# Mutating a nanobody against a Spirosoma glucosaminidase domain-containing protein

Target, the Spirosoma protein or possibly one domain of it: MARRWGDPVRLITETELLFPRTAVAIALLETGGFQARSMMKSHNWFGFRKNGRGFQKRIRKGYGEYASAQMMLADYQAWETDVCLRYGIKNEEQFRRWICRHYAADPDYPTKLAINLAEVNKTWQ

Starting nanobody, numbered sequentially rather than by an antibody scheme: QVQLQESGGGLVQPGGSLRLSCAASGRISSFSAISWFRQAPGKEREFVAVASLSGDFAFYADSVQGRFTVSRDDAKNTVYLQMNSLKPEDTAVYYCAIGRLIIRGSSPDYWGQGTQVTVSA

In silico complex, binder last:
Amino acid sequence: MARRWGDPVRLITETELLFPRTAVAIALLETGGFQARSMMKSHNWFGFRKNGRGFQKRIRKGYGEYASAQMMLADYQAWETDVCLRYGIKNEEQFRRWICRHYAADPDYPTKLAINLAEVNKTWQ
Amino acid sequence: QVQLQESGGGLVQPGGSLRLSCAASGRISSFSAISWFRQAPGKEREFVAVASLSGDFAFYADSVQGRFTVSRDDAKNTVYLQMNSLKPEDTAVYYCAIGRLIIRGSSPDYWGQGTQVTVSA
């Protein structure tokens, strides 16, 4: 059961994402365990900047603000699909490798993602 | 409470192989991943490889992809870095590090002392 981190994880798992475990692991990193007050207030769990997909209510300091978590998760879903199609990603392992190469400039990001993925897997039901 | 000790470093010719070991003393069952970093003289530490302790994820720096492999022996509480086709630019002190869920921190919880790998013609 992915209840360790509360309702945000439940909402992610209830969304039809291709790779919900990876989404939870990324969201944990970006929000500091769903504790980053500004990101939770803006419903931007993935640190998305301005984009053209039409789900963002407004832009604040270069980052998207969403009317709800559901709108933000729809944006993530569209982004996830687009990345997988554009880069020929066919499984979660390929997606995780793409994330590690492209998602953030942090040289420690692969280590942080691996740690969080393992923790998510321990509690996934 | 966890101590990590690297071993298996040494001097090797270009094209050679080494297997580094990262032995853990203490309980590692509460940790999530083991990673390898290296630091050459006068340079910043760089990421080399990571593997989840669950075995479902591994990732390698582009400079070592296809040449290095992380593996694990649960019975010995040991993680390995198999390094093949070694090049002079792989010369560095290699560190293993172990961590659990990173919610607030930016670095793994525990680091080893390092083992020297030297690749020279």
């Amino acid at each position: 059961m992915a209840r360790r981190w509360g309702d945000p994880v439940r909402l992610i798992t209830e969304t039809e994402l291709l790779f919900p475990r990876t989404a939870v692991a990324i969201a944990l990193l970006e929000t500091g365990g769903f504790q980053a007050r500004s990101m939770m207030k803006s419903h931007n769990w993935f640190g998305f900047r301005k984009n053209g997909r039409g789900f963002q209510k407004r832009i604040r300091k270069g980052y998207g603000e969403y009317a709800s978590a559901q709108m933000m998760l729809a944006d993530y879903q569209a982004w996830e699909t687009d990345v997988c199609l554009r880069y020929g990603i066919k499984n979660e392992e390929q997606f995780r490798r793409w994330i590690c190469r492209h998602y953030a400039a942090d040289p420690d990001y692969p280590t942080k993602l691996a740690i969080n993925l393992a923790e998510v897997n321990k509690t996934w039901q | 409470q966890v101590q990590l000790q690297e071993s298996g470093g040494g001097l090797v010719q270009p094209g050679g192989s080494l297997r580094l070991s990262c032995a853990a003393s203490g309980r590692i069952s509460s940790f999530s991943a083991i990673s390898w970093f290296r630091q050459a003289p006068g340079k910043e530490r760089e990421f080399v490889a990571v593997a989840s302790l669950s075995g479902d994820f591994a990732f390698y720096a582009d400079s070592v992809q296809g040449r290095f492999t992380v593996s694990r022996d649960d019975a010995k509480n040991t993680v390995y870095l198999q390094m093949n086709s070694l090049k002079p630019e792989d010369t560095a002190v290699y560190y293993c590090a172990i961590g659990r869920l990173i919610i607030r921190g930016s670095s793994p919880d525990y680091w080893g002392q390092g083992t020297q790998v030297t690749v020279s013609a």

All structures and outcomes here were predicted, and none was checked by experiment.

## 1. Positions 28 and 103

The first variant changed the nanobody's isoleucine 28 to threonine and isoleucine 103 to phenylalanine. Ile28, in CDR1, had no stable contact, while Ile103, in CDR3, rested against target Gly32.

The calculation favored the pair, which became the baseline. Thr28 stayed uninvolved, but Phe103 covered target Leu28, Gly32 and Gly33, and the nanobody's Asp56 gained a salt bridge to target Arg96. A flat ring plausibly suited the backbone that glycines leave exposed, though neither mutation was tested alone.

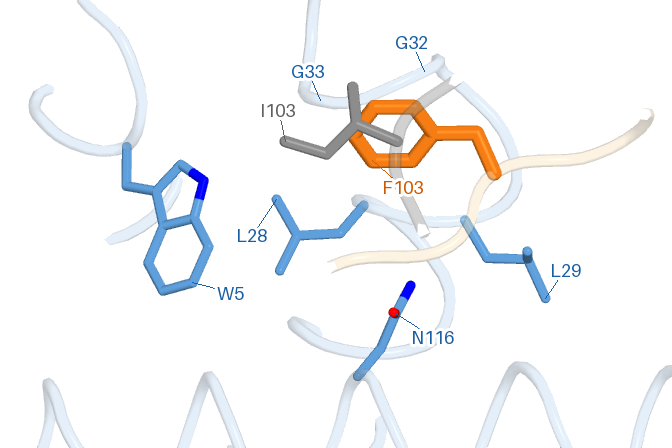
Isoleucine 103 to phenylalanine near target Leu28, Gly32 and Gly33, with the old side chain gray, the new one orange and target residues blue. Only one of the repeated predictions is pictured each time, with dashes for its possible hydrogen bonds; the text follows the consensus of the predictions, so the two can differ.

## 2. Positions 55 and 101

Next came glycine 55 to serine in CDR2 and leucine 101 to tryptophan in CDR3. Gly55 made no lasting contact, whereas Leu101 lay against target Trp5, Asn116 and Glu119.

This variant underperformed in silico and could not be placed reliably on the target. Glycine can adopt backbone shapes that serine resists, so the CDR2 loop may have been strained, but the mutations could not be separated.

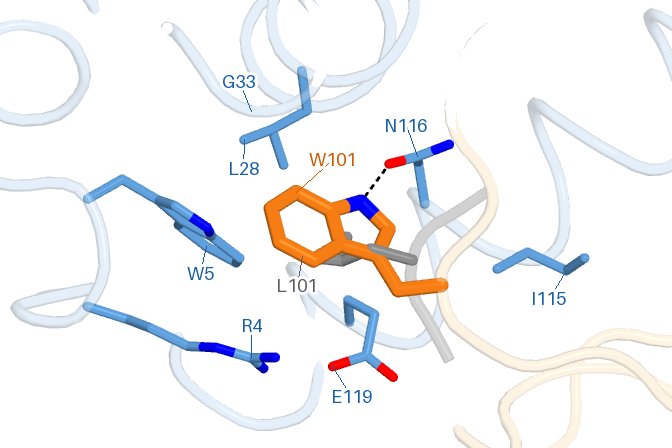
Leucine 101 to tryptophan near target Trp5, Asn116 and Glu119.

## 3. Positions 99 and 103

Two CDR3 mutations followed, glycine 99 to serine and phenylalanine 103 to isoleucine. Gly99 grazed target Ile115 and Glu119, and Phe103 covered target Leu28, Gly32 and Gly33.

Together they were expected to hurt badly, and no dependable binding geometry emerged. Because the starting design had accommodated Ile103, losing the ring seemed an incomplete explanation. Ser99 may have crowded the interface or bent the loop.

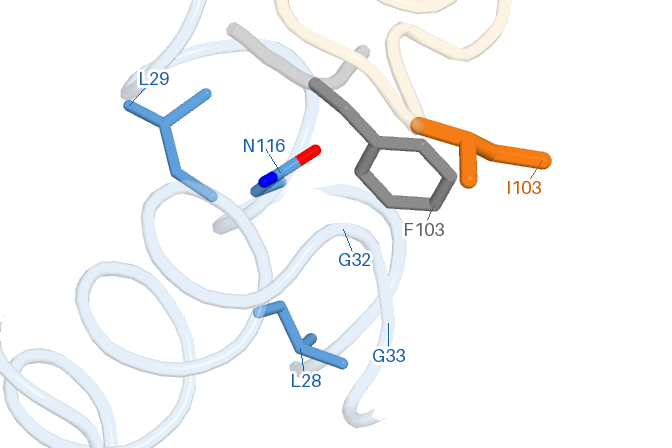
Phenylalanine 103 to isoleucine near target Leu28, Gly32 and Gly33.

## 4. Positions 31 and 102

This variant combined phenylalanine 31 to histidine with isoleucine 102 to arginine. Phe31, in CDR1, had no regular partner. Ile102, in CDR3, leaned on target Lys112 and Ile115 and made a backbone hydrogen bond to target Asn116.

The calculation strongly disfavored it and left its placement uncertain. Arginine would have brought a positive charge beside a lysine and a hydrophobic isoleucine, a likely mismatch, although His31 could have contributed.

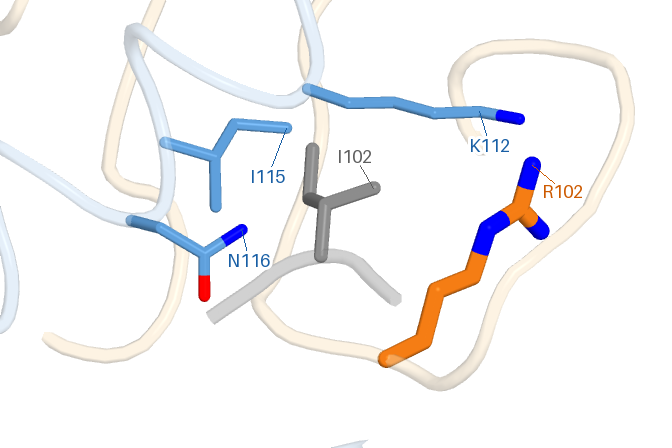
Isoleucine 102 to arginine near target Lys112, Ile115 and Asn116.

## 5. Positions 57 and 104

The mutations here were phenylalanine 57 to glutamine in CDR2 and arginine 104 to histidine in CDR3. Phe57 nestled against target Arg96, Cys100 and Ala114, while Arg104 formed a salt bridge with target Glu30.

They were expected to reduce affinity sharply, and the complex could not be modelled with confidence. Either loss might have sufficed: glutamine lacks a broad nonpolar face, and histidine is shorter than arginine and mostly uncharged.

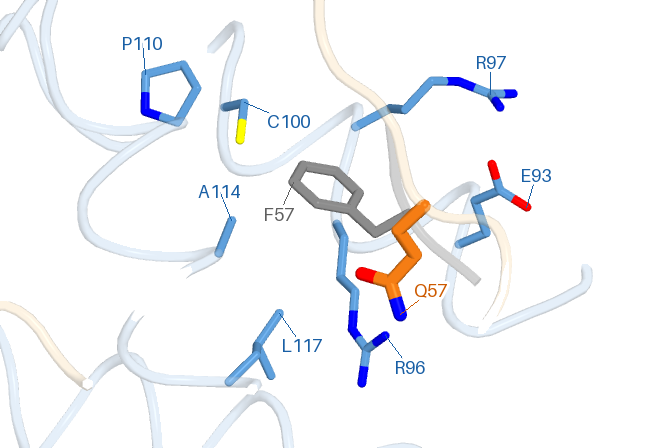
Phenylalanine 57 to glutamine, overlaid on the baseline's pose, near target Arg96, Cys100 and Ala114.

## 6. Positions 31 and 54

Phenylalanine 31 to tyrosine was paired with serine 54 to methionine. Phe31 had no persistent contact, and Ser54, in CDR2, only brushed target Asn121.

The calculation disfavored this combination. Tyr31 found no partner and Met54 reached target Lys122, but Asp56 lost its salt bridge and Phe57 left target Cys100. The longer methionine may have nudged CDR2 out of place.

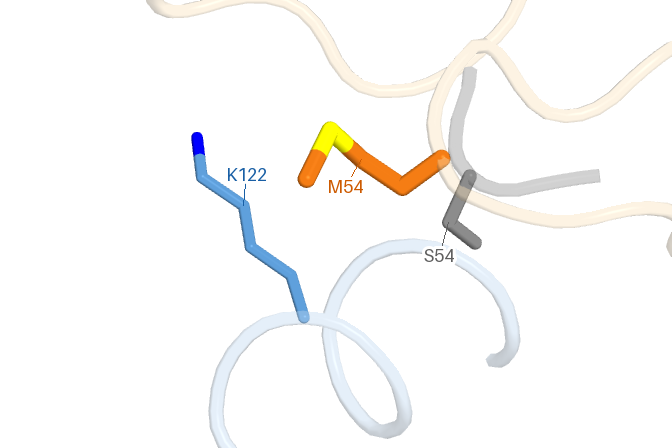
Serine 54 to methionine near target Lys122, with the baseline overlaid on the variant's pose.

## 7. Positions 56 and 98

This variant carried aspartate 56 to serine in CDR2 and isoleucine 98 to leucine in CDR3. Asp56 paired with target Arg96, and Ile98 skimmed target Ile115.

These mutations were expected to hurt. Ser56 merely approached target Asn121, Leu98 held no contact, and Phe57 slipped off target Cys100. A new backbone hydrogen bond from Arg104 to target Leu29 apparently did not compensate. Removing the charge opposite target Arg96 was one plausible cost.

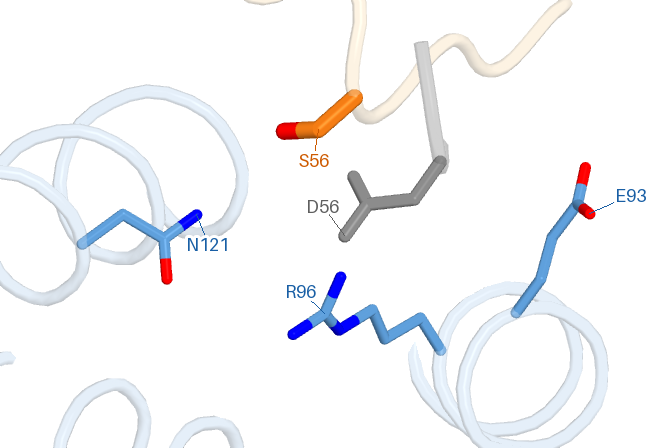
Aspartate 56 to serine near target Arg96 and Asn121.

## 8. Positions 33 and 59

Alanine 33 to arginine in CDR1 came with phenylalanine 59 to serine in CDR2. Ala33 sat against target Ala114 and Ile115, while Phe59 spanned target Arg97, Cys100, Arg101 and Pro110.

The variant underperformed severely in silico, with no trustworthy placement. Arginine was probably too large and polar for alanine's spot, and serine could hardly cover the surface that the ring had. Their shares of the damage remained unknown.

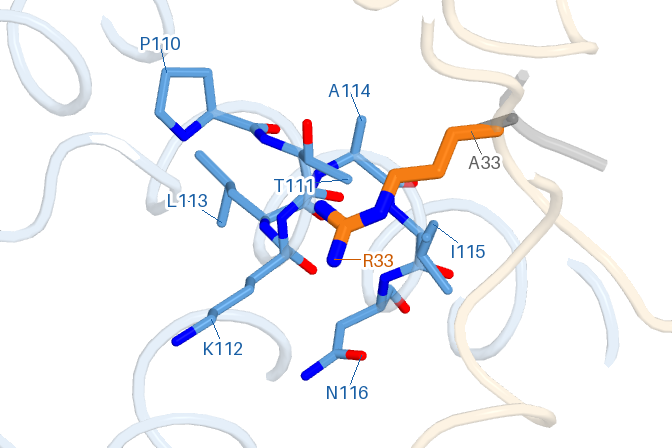
Alanine 33 to arginine, overlaid on the baseline's pose, near target Ala114 and Ile115.

## 9. Positions 101 and 102

Neighboring CDR3 residues changed, leucine 101 to isoleucine and isoleucine 102 to phenylalanine. Leu101 touched target Trp5, Asn116 and Glu119, and Ile102 touched target Lys112, Ile115 and Asn116.

Predicted affinity was essentially unchanged, so the baseline stayed. Ile101 kept leucine's partners, while Phe102 retained only the backbone hydrogen bond to target Asn116. The Asp56 salt bridge also disappeared, as did the contacts of Phe57 with target Cys100 and Phe103 with target Leu28. The contacts did not explain why these losses were tolerated.

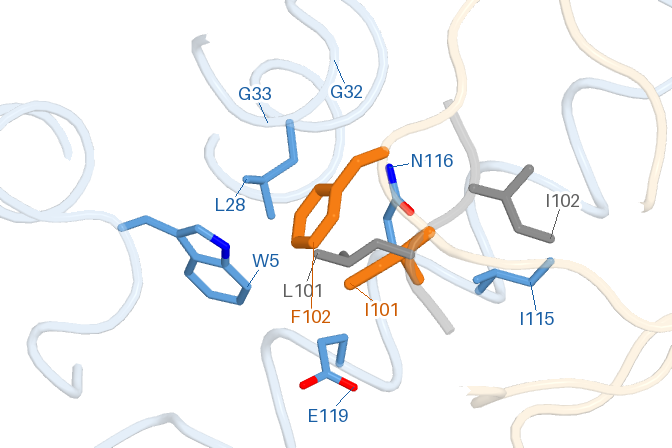
Leucine 101 to isoleucine and isoleucine 102 to phenylalanine near target Trp5, Ile115, Asn116 and Glu119.

## 10. Positions 54 and 101

Serine 54 to aspartate was combined with leucine 101 to tryptophan. Ser54 lightly met target Asn121, and Leu101 lay against target Trp5, Asn116 and Glu119.

This pair was expected to enhance affinity and became the baseline. Asp54 contacted target Ala118 and hydrogen-bonded to target Asn121. Trp101 met target Trp5, Leu28 and Glu119 and hydrogen-bonded to target Asn116, while Phe103 gave up target Leu28. Ser35 also gained a hydrogen bond to target Thr111.

Tryptophan's large ring and polar NH plausibly suited this mixed surface. Its presence here cast suspicion on Ser55 in variant 2.

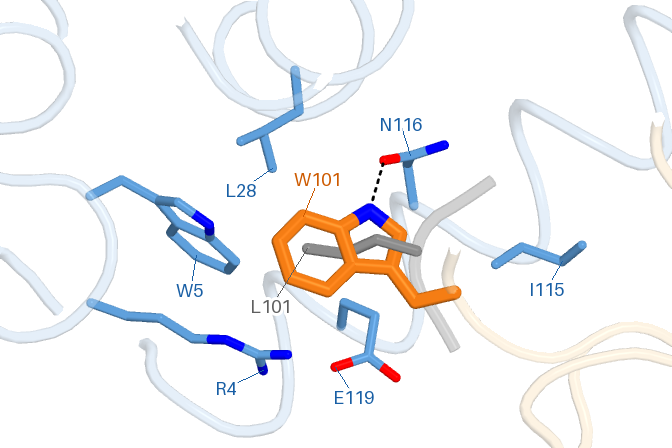
Leucine 101 to tryptophan near target Trp5, Leu28, Asn116 and Glu119.

## 11. Positions 32 and 54

The next mutations were serine 32 to arginine and aspartate 54 to serine. Ser32, in CDR1, touched target Ile115 and hydrogen-bonded to target Glu119. Asp54 engaged target Ala118 and Asn121.

The calculation had no real preference, and neither mutation was kept. Arg32 formed a salt bridge with target Glu119 but approached the positive target Lys122, so attraction and repulsion may have cancelled. Ser54 preserved the hydrogen bond to target Asn121, suggesting that this position did not need a charge.

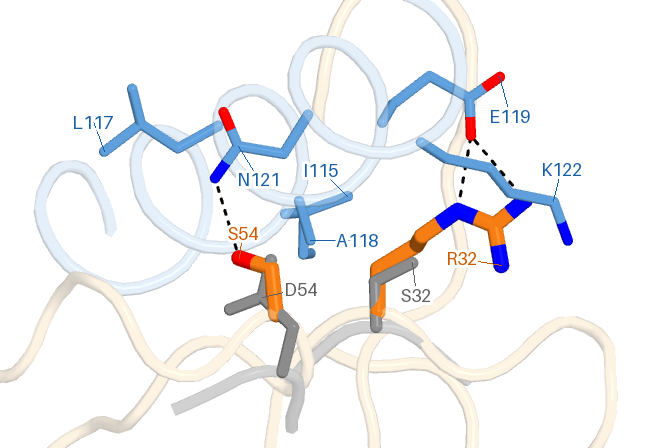
Serine 32 to arginine and aspartate 54 to serine near target Glu119, Asn121 and Lys122.

## 12. Positions 57 and 106

This variant introduced phenylalanine 57 to tyrosine and serine 106 to glycine. Phe57 fitted among target Arg96, Cys100, Ala114 and Leu117, while Ser106, in CDR3, grazed target Lys112.

A large drop in affinity was predicted. Although Gly106 made a backbone hydrogen bond to target Lys112, Tyr57 lost target Cys100 and Ala114. Ala33 also left target Ala114, and the Asp56 salt bridge broke. The added hydroxyl may have fitted poorly in this largely nonpolar site, though glycine could also have loosened CDR3.

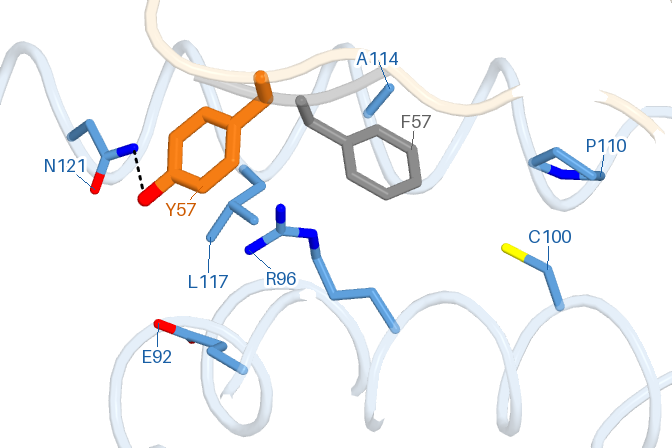
Phenylalanine 57 to tyrosine near target Arg96, Cys100, Ala114 and Leu117.

## 13. Positions 100 and 102

Within CDR3, arginine 100 to valine accompanied isoleucine 102 to leucine. Arg100 only skimmed target Ile115, and in this baseline Ile102 had no stable contact.

The variant outperformed the baseline in silico and replaced it. Val100 remained peripheral, but Leu102 settled against target Lys112 and Ile115, with a backbone hydrogen bond to target Asn116. Phe103 gained contacts with target Leu29 and Lys112, and Arg104 hydrogen-bonded to target Tyr63, although Asp54 left target Ala118. The two mutations together apparently seated CDR3 better.

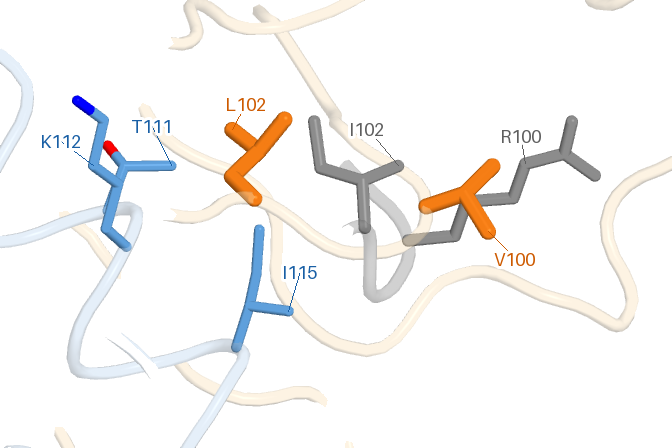
Isoleucine 102 to leucine and arginine 100 to valine near target Thr111, Lys112 and Ile115, with the preceding baseline overlaid on the variant's pose.

## 14. Positions 106 and 108

Further along CDR3 came serine 106 to glutamine and proline 108 to threonine. Ser106 made a backbone hydrogen bond to target Lys112, and the nanobody's Pro108 brushed target Asp108.

The calculation disfavored the changes. Neither new residue held a contact, Leu102 lost target Lys112 and Asn116, and Phe103 lost target Leu29. Proline restricts the backbone, so the original residues may have supported the loop's shape.

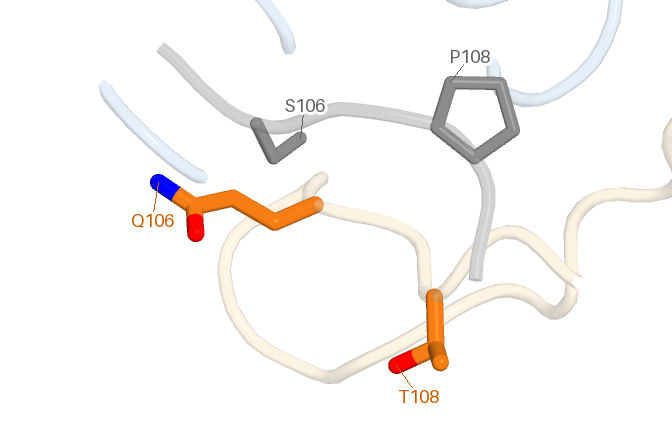
Serine 106 to glutamine and proline 108 to threonine, with the baseline overlaid on the variant's pose and no target residue near enough to draw.

## 15. Positions 32 and 105

Serine 32 to glycine was tested with glycine 105 to proline. Ser32 touched target Ile115 and hydrogen-bonded to target Glu119, while Gly105, in CDR3, lightly met target Lys112.

They were expected to reduce affinity. Gly32 of the nanobody lost the hydrogen bond, and Pro105 added no firm contact. Trp101 surrendered target Trp5 and Glu119 to Phe103 and Leu102, respectively. The missing hydroxyl, a loop reshaped by proline, or both could have been responsible.

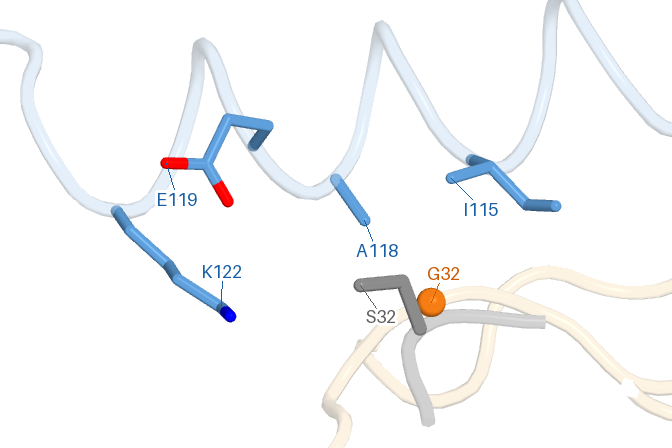
Serine 32 to glycine near target Ile115, Ala118 and Glu119.

## 16. Positions 56 and 102

Here the mutations were aspartate 56 to serine and leucine 102 to tryptophan. Asp56 bonded to target Arg96 and Asn121, and Leu102 engaged target Lys112, Ile115 and Asn116.

The variant underperformed in silico. Ser56 kept the hydrogen bond to target Asn121 but not the salt bridge. Trp102 reached target Arg4, Trp5, Leu28, Asn116 and Glu119, while Trp101 lost target Trp5 and Glu119. The bulky newcomer seemed to displace its neighbor, trading away existing contacts for its own.

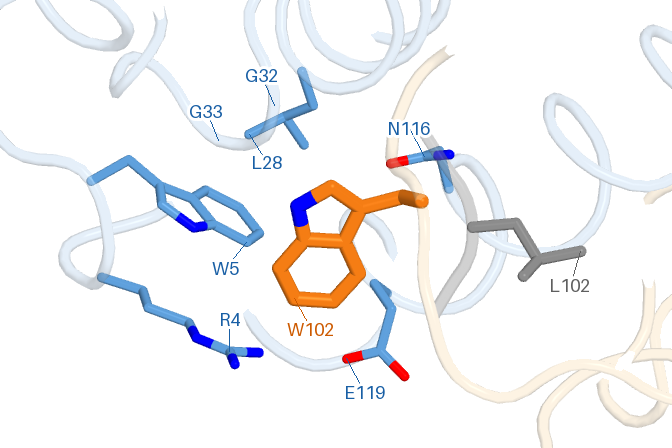
Leucine 102 to tryptophan near target Arg4, Trp5, Leu28, Asn116 and Glu119.

## The resulting design

Variant 13 was the best overall, carrying Thr28, Asp54, Val100, Trp101, Leu102 and Phe103. It far outperformed the starting nanobody in silico, although confidence in its modelled interface was only moderate.

Final sequence: QVQLQESGGGLVQPGGSLRLSCAASGRTSSFSAISWFRQAPGKEREFVAVASLDGDFAFYADSVQGRFTVSRDDAKNTVYLQMNSLKPEDTAVYYCAIGVWLFRGSSPDYWGQGTQVTVSA

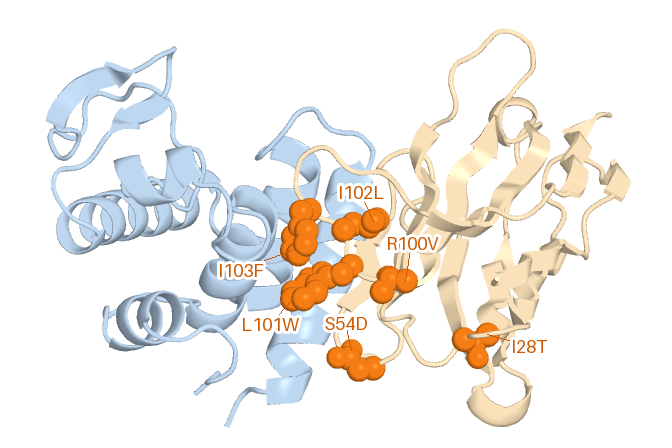
The final complex, with the target pale blue, the nanobody pale orange and side chains that differ from the start as orange spheres.

## What this target wants

In CDR3, the predictions favored tryptophan at 101 beside target Trp5 and Asn116, a medium-sized hydrophobic residue at 102 against the helical target Lys112 and Ile115, and phenylalanine at 103 over target Leu28, Leu29 and Gly32. Arg104 complemented target Glu30.

In CDR2, they favored Phe57 and Phe59 against the helical surface around target Cys100, an aspartate at 56 facing target Arg96, and a small polar residue at 54 near target Asn121. In CDR1, small Ala33 fitted against target Ala114 and Ile115, with Ser32 and Ser35 hydrogen-bonding to target Glu119 and Thr111. Framework Phe47 and Asp62 met target Pro110 and Arg101.

The calculations disfavored variants with arginine at 33 or 102, tryptophan at 102, more polar replacements for the CDR2 phenylalanines, or changes to the likely loop-shaping Gly55, Gly99, Gly105 and Pro108. Because mutations always came in pairs, each of these preferences remained an inference.